# Side-chain swaps in a minibinder against an acyl-CoA thioesterase

An exposed strand edge poses a double problem for a binder: its backbone needs well-aligned hydrogen-bond partners, while the neighbouring side chains mix greasy surface with charge. Such a site, bordered by helices and loops, was the subject here, on an acyl-CoA thioesterase from an unclassified Sediminibacterium.

Target sequence: MNRIKINLPEHFSFSTHLQIRVTDLNYGGHVGNDTVLSLLQEARQQFLQSRGYAELQVESYGLIMADAMVEYKKEMNHLDQIKIEIVATDFDKMGFDLYYKVTIQKNGEEILAVRAKTGMMLFDYQIGKKVSMTDKIIAVLH

Starting binder, 77 residues: SSVIIRLPDMSPEEMKAELRRLFEQLARASPEERLAILQQIINVAAHLADETDDPEEREDLKEFLRAAPRAALRLRQ

Predicted starting complex, target first:
């Protein structure tokens, strides 16, 4: 069986706290895989905002997600308080990776719930093409 | 358990089905959900524009993608 394991970086440059709401639950009454991706998207928006960007507004460009890897360690439930930590790393000519560490905050403890990585690419919406990263964008996202 | 999602591995037909689903979801979305769903639509549309063999579809998608950041910025309506 080929299972992925995501090796998280030791340091994260951003964190945010969220509470699992009833609207985060699938029809089965728990946080499903689709909802995890939506939580990562919310955290990604907050990370970009902390750097003066938005997903669709990175200088004159925007970002698209080429791939996502998600490792589910523990189910998240209604009213869970979670922390999502993010770092941008592995920059290359066309993009970079975002790493995500999702922990449940419970009884003074942190319980690992999700490890994730999204491959991000820079996209020029005016010409409809992926474009090369710039030194400015790399420096801001570090 | 683990999941790998690679948009380049989806067929154009799978991407179109996903776009249909996302537009339906957008129609039902609350104001605070609309931006996130539109961003997902834009993401799939960008990949489909790159993958489709239909020139008319490609040009329609590029036209959508040129307008999409402005639409996202106006989502307070």
């Amino acid at each position: 069986m080929n299972r992925i394991k995501i090796n998280l970086p030791e340091h994260f440059s951003f964190s945010t706290h969220l509470q699992i709401r009833v609207t985060d639950l699938n029809y089965g009454g728990h946080v499903g895989n689709d909802t995890v991706l939506s939580l990562l998207q919310e955290a990604r928006q907050q990370f970009l905002q902390s750097r003066g960007y938005a997903e669709l507004q990175v200088e004159s460009y925007g970002l698209i997600m080429a791939d996502a890897m998600v490792e589910y360690k523990k189910e998240m439930n209604h009213l869970d308080q979670i922390k999502i930590e993010i770092v941008a790393t592995d920059f290359d000519k066309m993009g970079f990776d975002l790493y995500y560490k999702v922990t449940i905050q419970k009884n003074g403890e942190e319980i690992l719930a999700v490890r994730a990585k999204t491959g991000m690419m820079l996209f020029d919406y005016q010409i409809g093409k992926k474009v090369s990263m710039t030194d400015k964008i790399i420096a801001v996202l570090h | 358990s683990s999941v790998i999602i690679r948009l380049p591995d989806m067929s154009p037909e799978e991407m179109k089905a996903e776009l249909r689903r996302l537009f339906e979801q957008l129609a039902r979305a609350s104001p605070e959900e609309r931006l996130a769903i539109l961003q997902q639509i834009i993401n799939v549309a960008a990949h489909l524009a790159d993958e489709t063999d239909d020139p008319e579809e490609r040009e329609d998608l590029k036209e959508f993608l040129r307008a999409a950041p402005r639409a996202a910025l106006r989502l307070r309506q």

The binder began with its N-terminal strand paired against the target and with helices 2 and 3 lying alongside. All structures and outcomes were computed rather than measured, with each effect judged by comparing modelled interfaces. Every round modified the current lead, the best design up to that point. Residues belong to the binder unless marked as the target's.

## Round 1: N43P and L65Y

With N43P and L65Y, predicted binding was far weaker, and the starting design remained the lead. N43 in helix 2 had hydrogen-bonded to the backbone of target M65, while L65 in helix 3 had rested on target F123 and Y125. The variant could not be placed reliably. Proline may have disrupted the helix, or tyrosine crowded the aromatic patch.

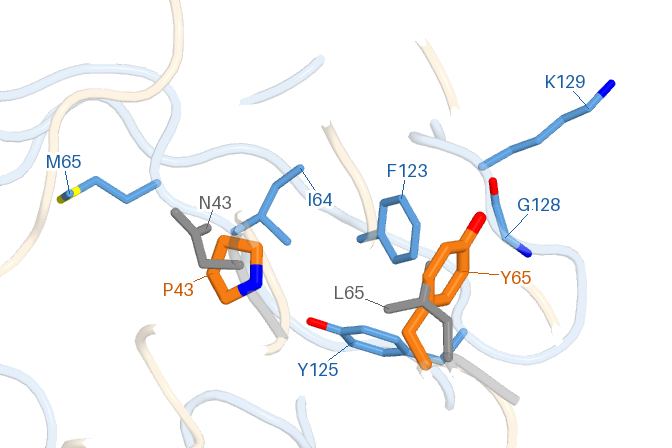
N43P and L65Y overlaid on the earlier pose near target I64, M65, F123 and Y125, with old side chains gray, new ones orange and target residues blue. Only one of the repeated predictions is pictured each time, with dashes for its possible hydrogen bonds; a bond that most other predictions lack is treated as absent in the text.

## Round 2: V3Q and I5G

The pair V3Q and I5G scored far below the current lead and was dropped. Both strand positions had made backbone hydrogen bonds, to target V70 and A68 respectively, and V3 had also leaned on target Y72. No trustworthy pose emerged. Valine and isoleucine favor extended backbones, so replacing both plausibly loosened the pairing.

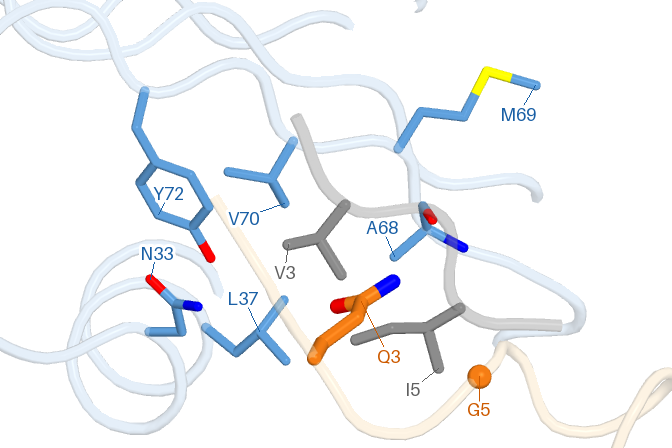
V3Q and I5G overlaid on the earlier pose near target A68, V70 and Y72.

## Round 3: R66K

R66K left predicted binding essentially unchanged and was not adopted. Arginine in helix 3 had lain against target Q126, whereas lysine only grazed target Y125 and Q126. That packing apparently contributed little.

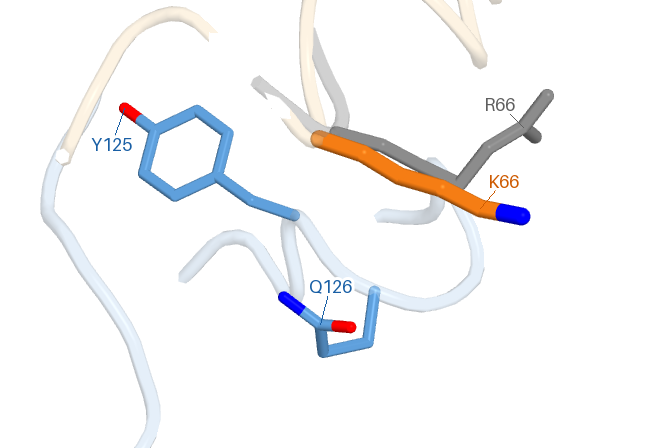
R66K beside target Y125 and Q126.

## Round 4: Q40H and L65E

Q40H with L65E was predicted to bind far worse and was discarded. Q40 in helix 2 had hydrogen-bonded to target Q41, and L65 had covered target F123 and Y125. The new pose was uncertain. Putting a carboxylate against aromatic rings could be costly, but the histidine's share remained unknown.

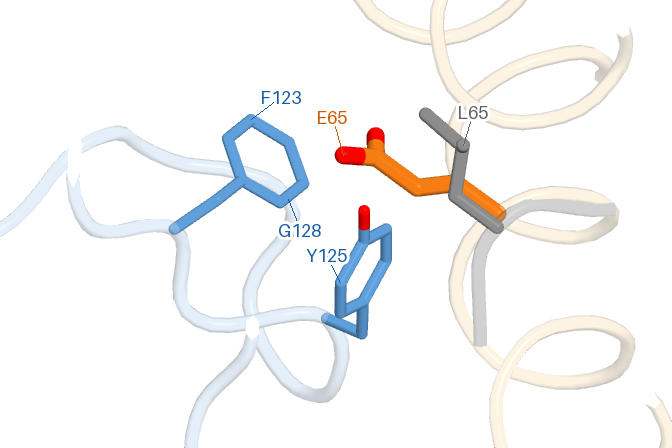
L65E overlaid on the earlier pose near target F123 and Y125.

## Round 5: S2A

S2A scored level with the current lead, which stayed in place. Alanine gave up the strand serine's hydrogen bond to the backbone of target I4 but still touched that residue, and L73 picked up target Q57. The hydroxyl seemed dispensable.

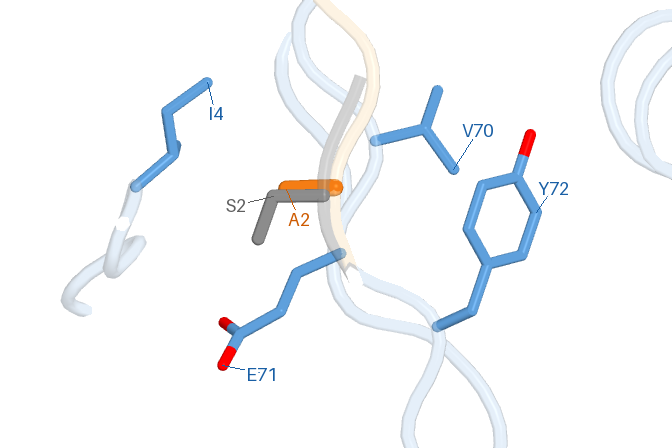
S2A near target I4, V70, E71 and Y72.

## Round 6: K62M

Predicted binding grew stronger with K62M, which became the current lead. Lysine in helix 3 had scarcely reached target G128, whereas methionine settled against target I127 and G128. R66 left target Q126, but R58 gained hydrogen bonds to the backbone of target I127 and G128. An uncharged, greasy side chain probably seated the helix better on this loop.

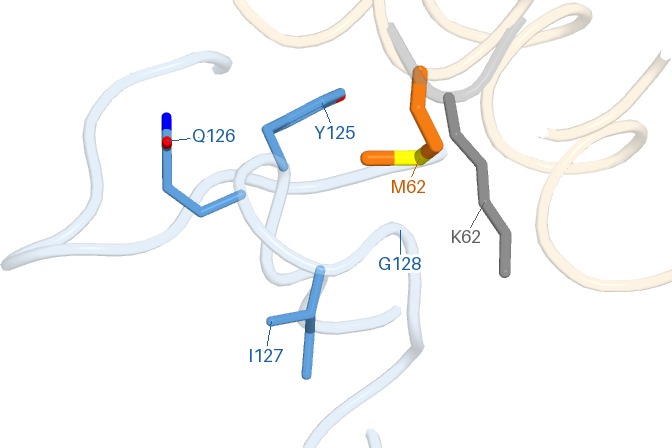
K62M beside target Y125, Q126, I127 and G128.

## Round 7: N43F

N43F scored far below the current lead and was rejected. Phenylalanine still contacted target I64 and M65 but could not supply asparagine's hydrogen bond to the backbone of target M65. The salt bridge from R6 to target D67 also disappeared. Covering a backbone polar group with a bulky ring was the likely penalty.

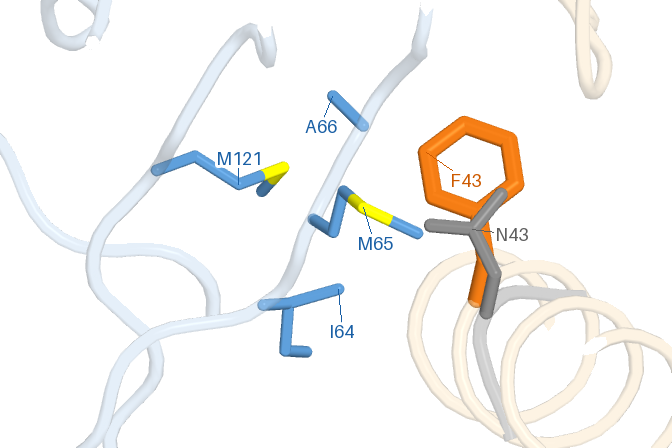
N43F near target I64, M65, A66 and M121, with the old binder overlaid on the new pose.

## Round 8: A36T and M62N

Together, A36T and M62N weakened predicted binding, so neither was kept. In helix 2, T36 lost alanine's backbone hydrogen bond to target Q41. N62 only brushed target I127 and G128, and R58 lost its hydrogen bonds there. This fitted a preference for nonpolar packing at 62, though the threonine may also have mattered.

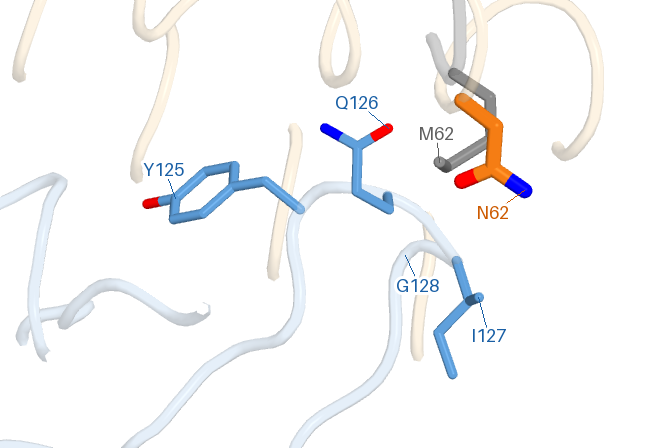
M62N beside target Q126, I127 and G128.

## Round 9: R6L and N43D

The variant carrying R6L and N43D was predicted to bind far worse and was set aside. Leucine on the strand forfeited the salt bridge to target D67. D43 retained a hydrogen bond to the backbone of target M65 but left target I64, while I42 lost target L56 and Y125. That hydrogen bond was therefore no guarantee, perhaps because partly burying a charge is expensive.

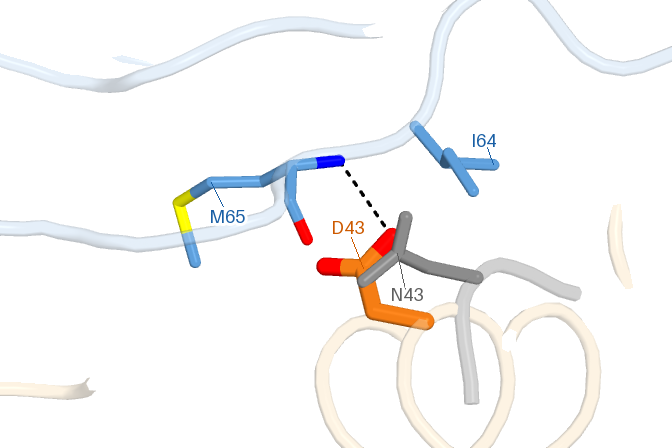
N43D beside target I64 and M65.

## Round 10: E33Q and Q39M

E33Q plus Q39M, both in helix 2, scored above the current lead and replaced it. Position 33 had no persistent target contact in either form. M39 traded a hydrogen bond to target Q41 for packing across target Q41, E55 and L56, a plausible source of the gain, although removing the charge at 33 could have helped. The improvement came despite losing R6's salt bridge.

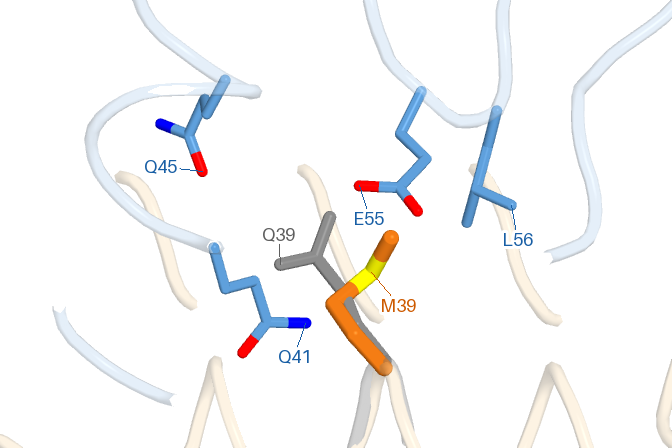
Q39M among target Q41, Q45, E55 and L56.

## Round 11: E32D and D50F

Predicted binding was weaker with E32D and D50F, and the current lead stood. In helix 2, D32 formed a salt bridge to target R21, which glutamate had hardly reached. F50 still touched target K130 but lost both the salt bridge to it and the packing against target K129. An acid probably suited these lysines better than a ring.

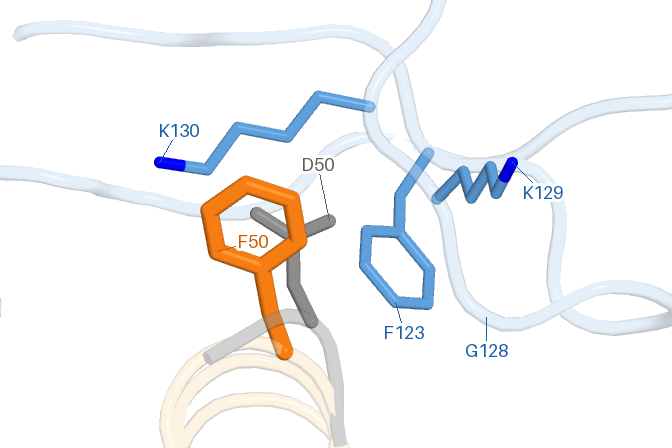
D50F near target F123, K129 and K130.

## Round 12: D50A and P69L

D50A combined with P69L scored below the current lead and went no further. L69 in helix 3 added target Y125 to proline's contact with target L56. Alanine, however, could not pair with the charge of target K130, and M62 slipped off target I127. The missing acid was again a suspect.

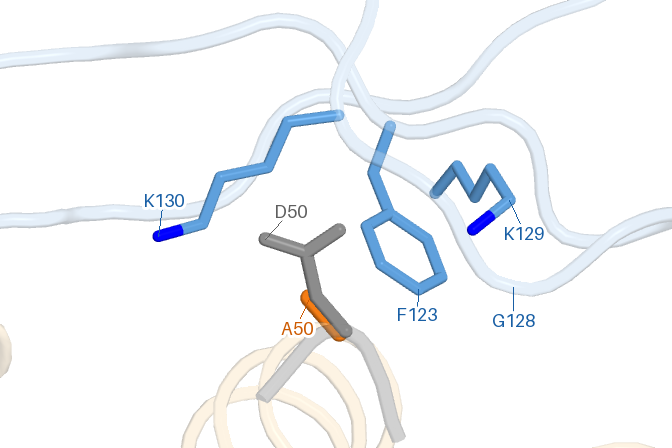
D50A near target G128, K129 and K130.

## Round 13: R6T, D50S and R66V

The triple swap R6T, D50S and R66V made predicted binding far weaker and was abandoned. T6 still rested on target D67. S50 lost the salt bridge to target K130, and V66 lost a hydrogen bond that arginine had by then formed with the backbone of target Q126. The shorter side chains seemed unable to reach those partners, though blame could not be divided.

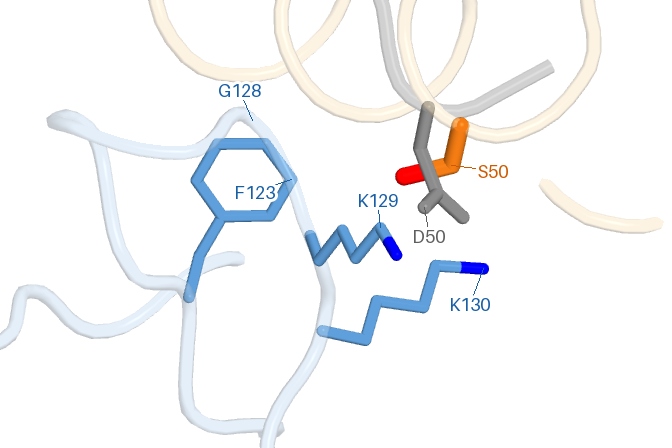
D50S near target F123, G128 and K130.

## Round 14: P8D and P69I

With P8D and P69I, the design was predicted to bind better and became the current lead. In the loop after the strand, D8 largely gave up proline's contact with target A66. I69 spanned target L56 and Y125, and D50 gained a hydrogen bond to the backbone of target K130. Broader hydrophobic coverage may have helped. Leucine had made the same contacts in round 12, but there it accompanied the loss of D50.

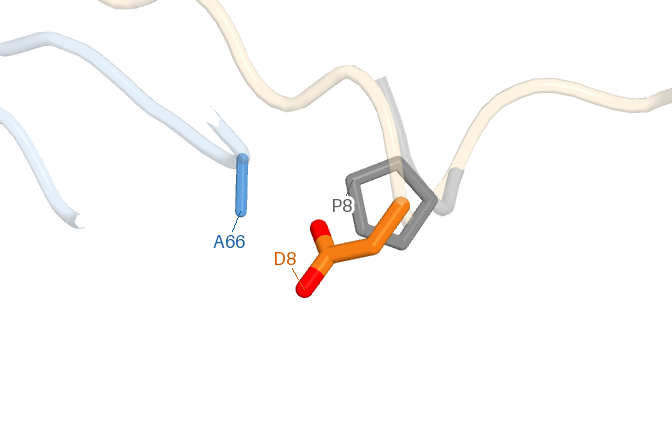
P8D beside target A66.

## Round 15: L7Y, M62I and R76M

L7Y, M62I and R76M together strengthened predicted binding, and all were carried forward. Y7 kept the loop's backbone hydrogen bond to target A66 and extended its packing from target M65 to target A66. I62 added target Q126 to methionine's contacts, while M76 in helix 3 mostly withdrew from target Q45. D50 also gained a backbone hydrogen bond with target G128. Closer packing was a plausible cause, but no swap was isolated.

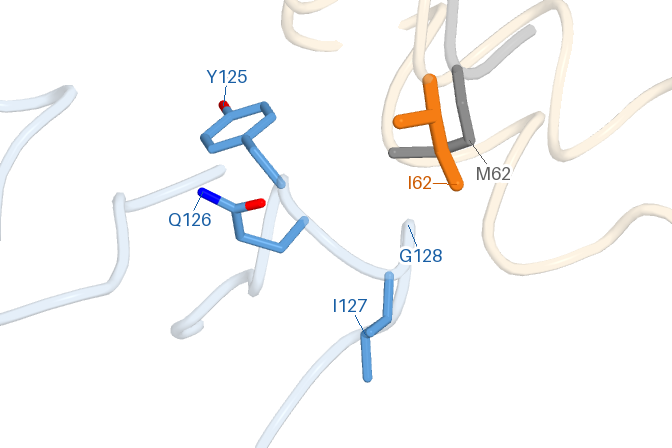
M62I beside target Q126, I127 and G128.

## Round 16: S1G, A36S and I62M

S1G, A36S and I62M made no appreciable difference to predicted binding and were not retained. G1 preserved the backbone pairing with target Y72, and S36 gained a hydrogen bond to target S38. M62 lost target Q126, while R58 again bonded to the backbone of both target I127 and G128. Either hydrophobic residue seemed acceptable at 62, unless the swaps offset one another.

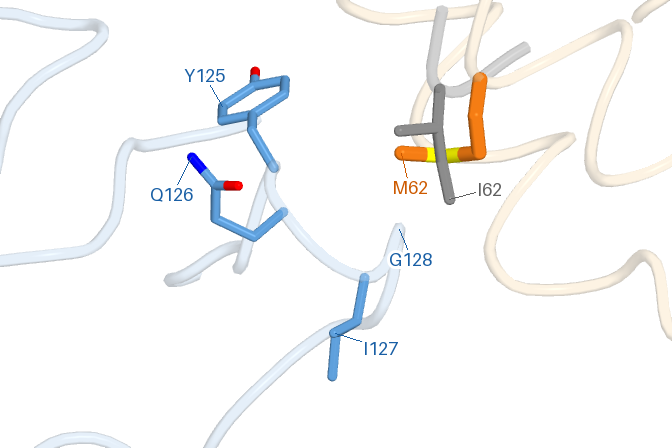
I62M beside target Q126, I127 and G128.

## Round 17: A49P

A49P scored far below the current lead and was dropped. Alanine in helix 2 had only skimmed target F123 and G128, and proline made no lasting contact. Neighbouring D50 lost its hydrogen bonds to the backbone of target G128 and K130. Proline, lacking an amide hydrogen, probably distorted the helix that positioned it.

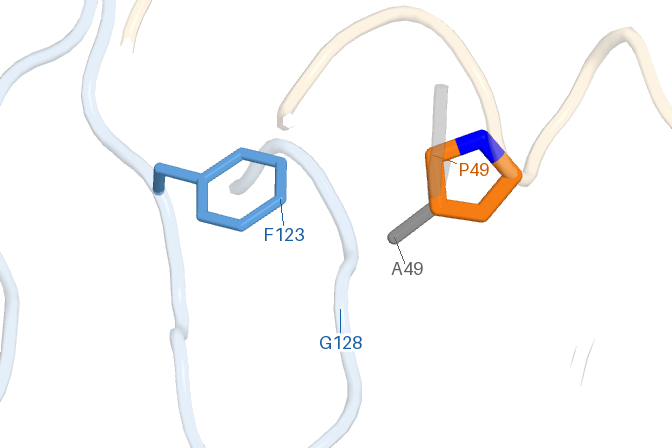
A49P near target F123 and G128.

## Round 18: I4V

Predicted binding held steady with I4V, and the current lead was kept. Valine, also a branched strand former, touched target I4 and M69 just as isoleucine had. The extra carbon appeared unnecessary.

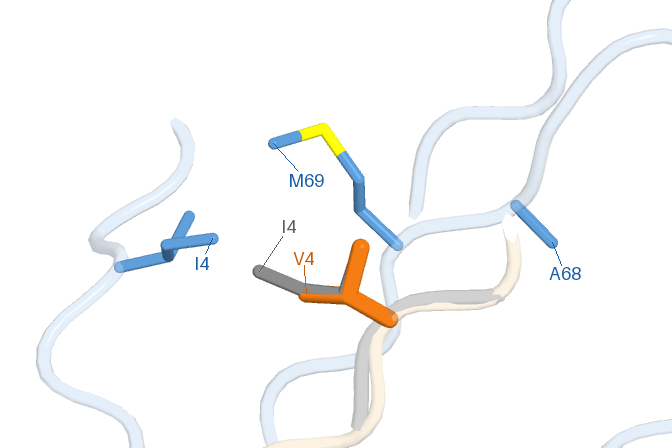
Binder I4V near target I4, A68 and M69.

## What the predictions favor

The best design came from round 15 and carried L7Y, P8D, E33Q, Q39M, M62I after K62M, P69I and R76M. It was predicted to bind far better than the start, with a confidently modelled interface.

Final sequence: SSVIIRYDDMSPEEMKAELRRLFEQLARASPEQRLAILMQIINVAAHLADETDDPEEREDLIEFLRAAIRAALRLMQ

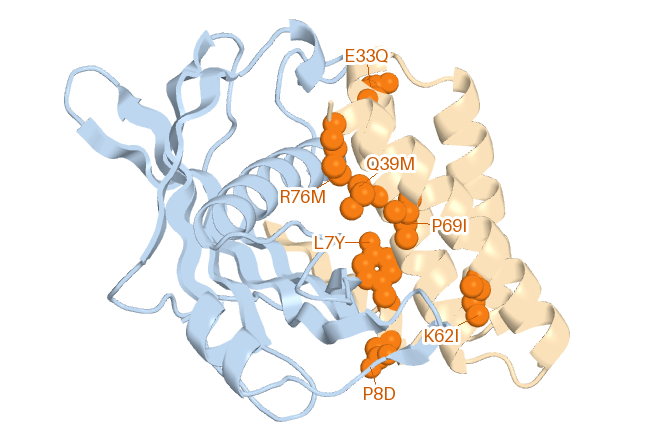
The final complex, with the target pale blue, the binder pale orange and side chains that differ from the start as orange spheres.

The predictions favored a strand pairing through positions 1, 3 and 5 with target Y72, V70 and A68, with branched hydrophobic residues at 3 to 5. Y7 and D8 continued the pairing at target A66, and in the final model D8 also formed a salt bridge with target K130.

On the helices, they favored nonpolar packing: methionine at 39 on target L56, I42, L65 and I69 around target Y125, and methionine or isoleucine at 62 on target I127. Polar anchors completed the interface, with neutral N43 and H47 at the backbone of target M65 and an acid at 50 facing target K130.

The modelled results argued against proline at 43 or 49, a ring or an acid at 43, glycine at 5, tyrosine or glutamate at 65, lysine or asparagine at 62, and removing D50. Only K62M, N43F and A49P shifted the outcome as single swaps, so the other preferences remained inferences from combinations and contacts.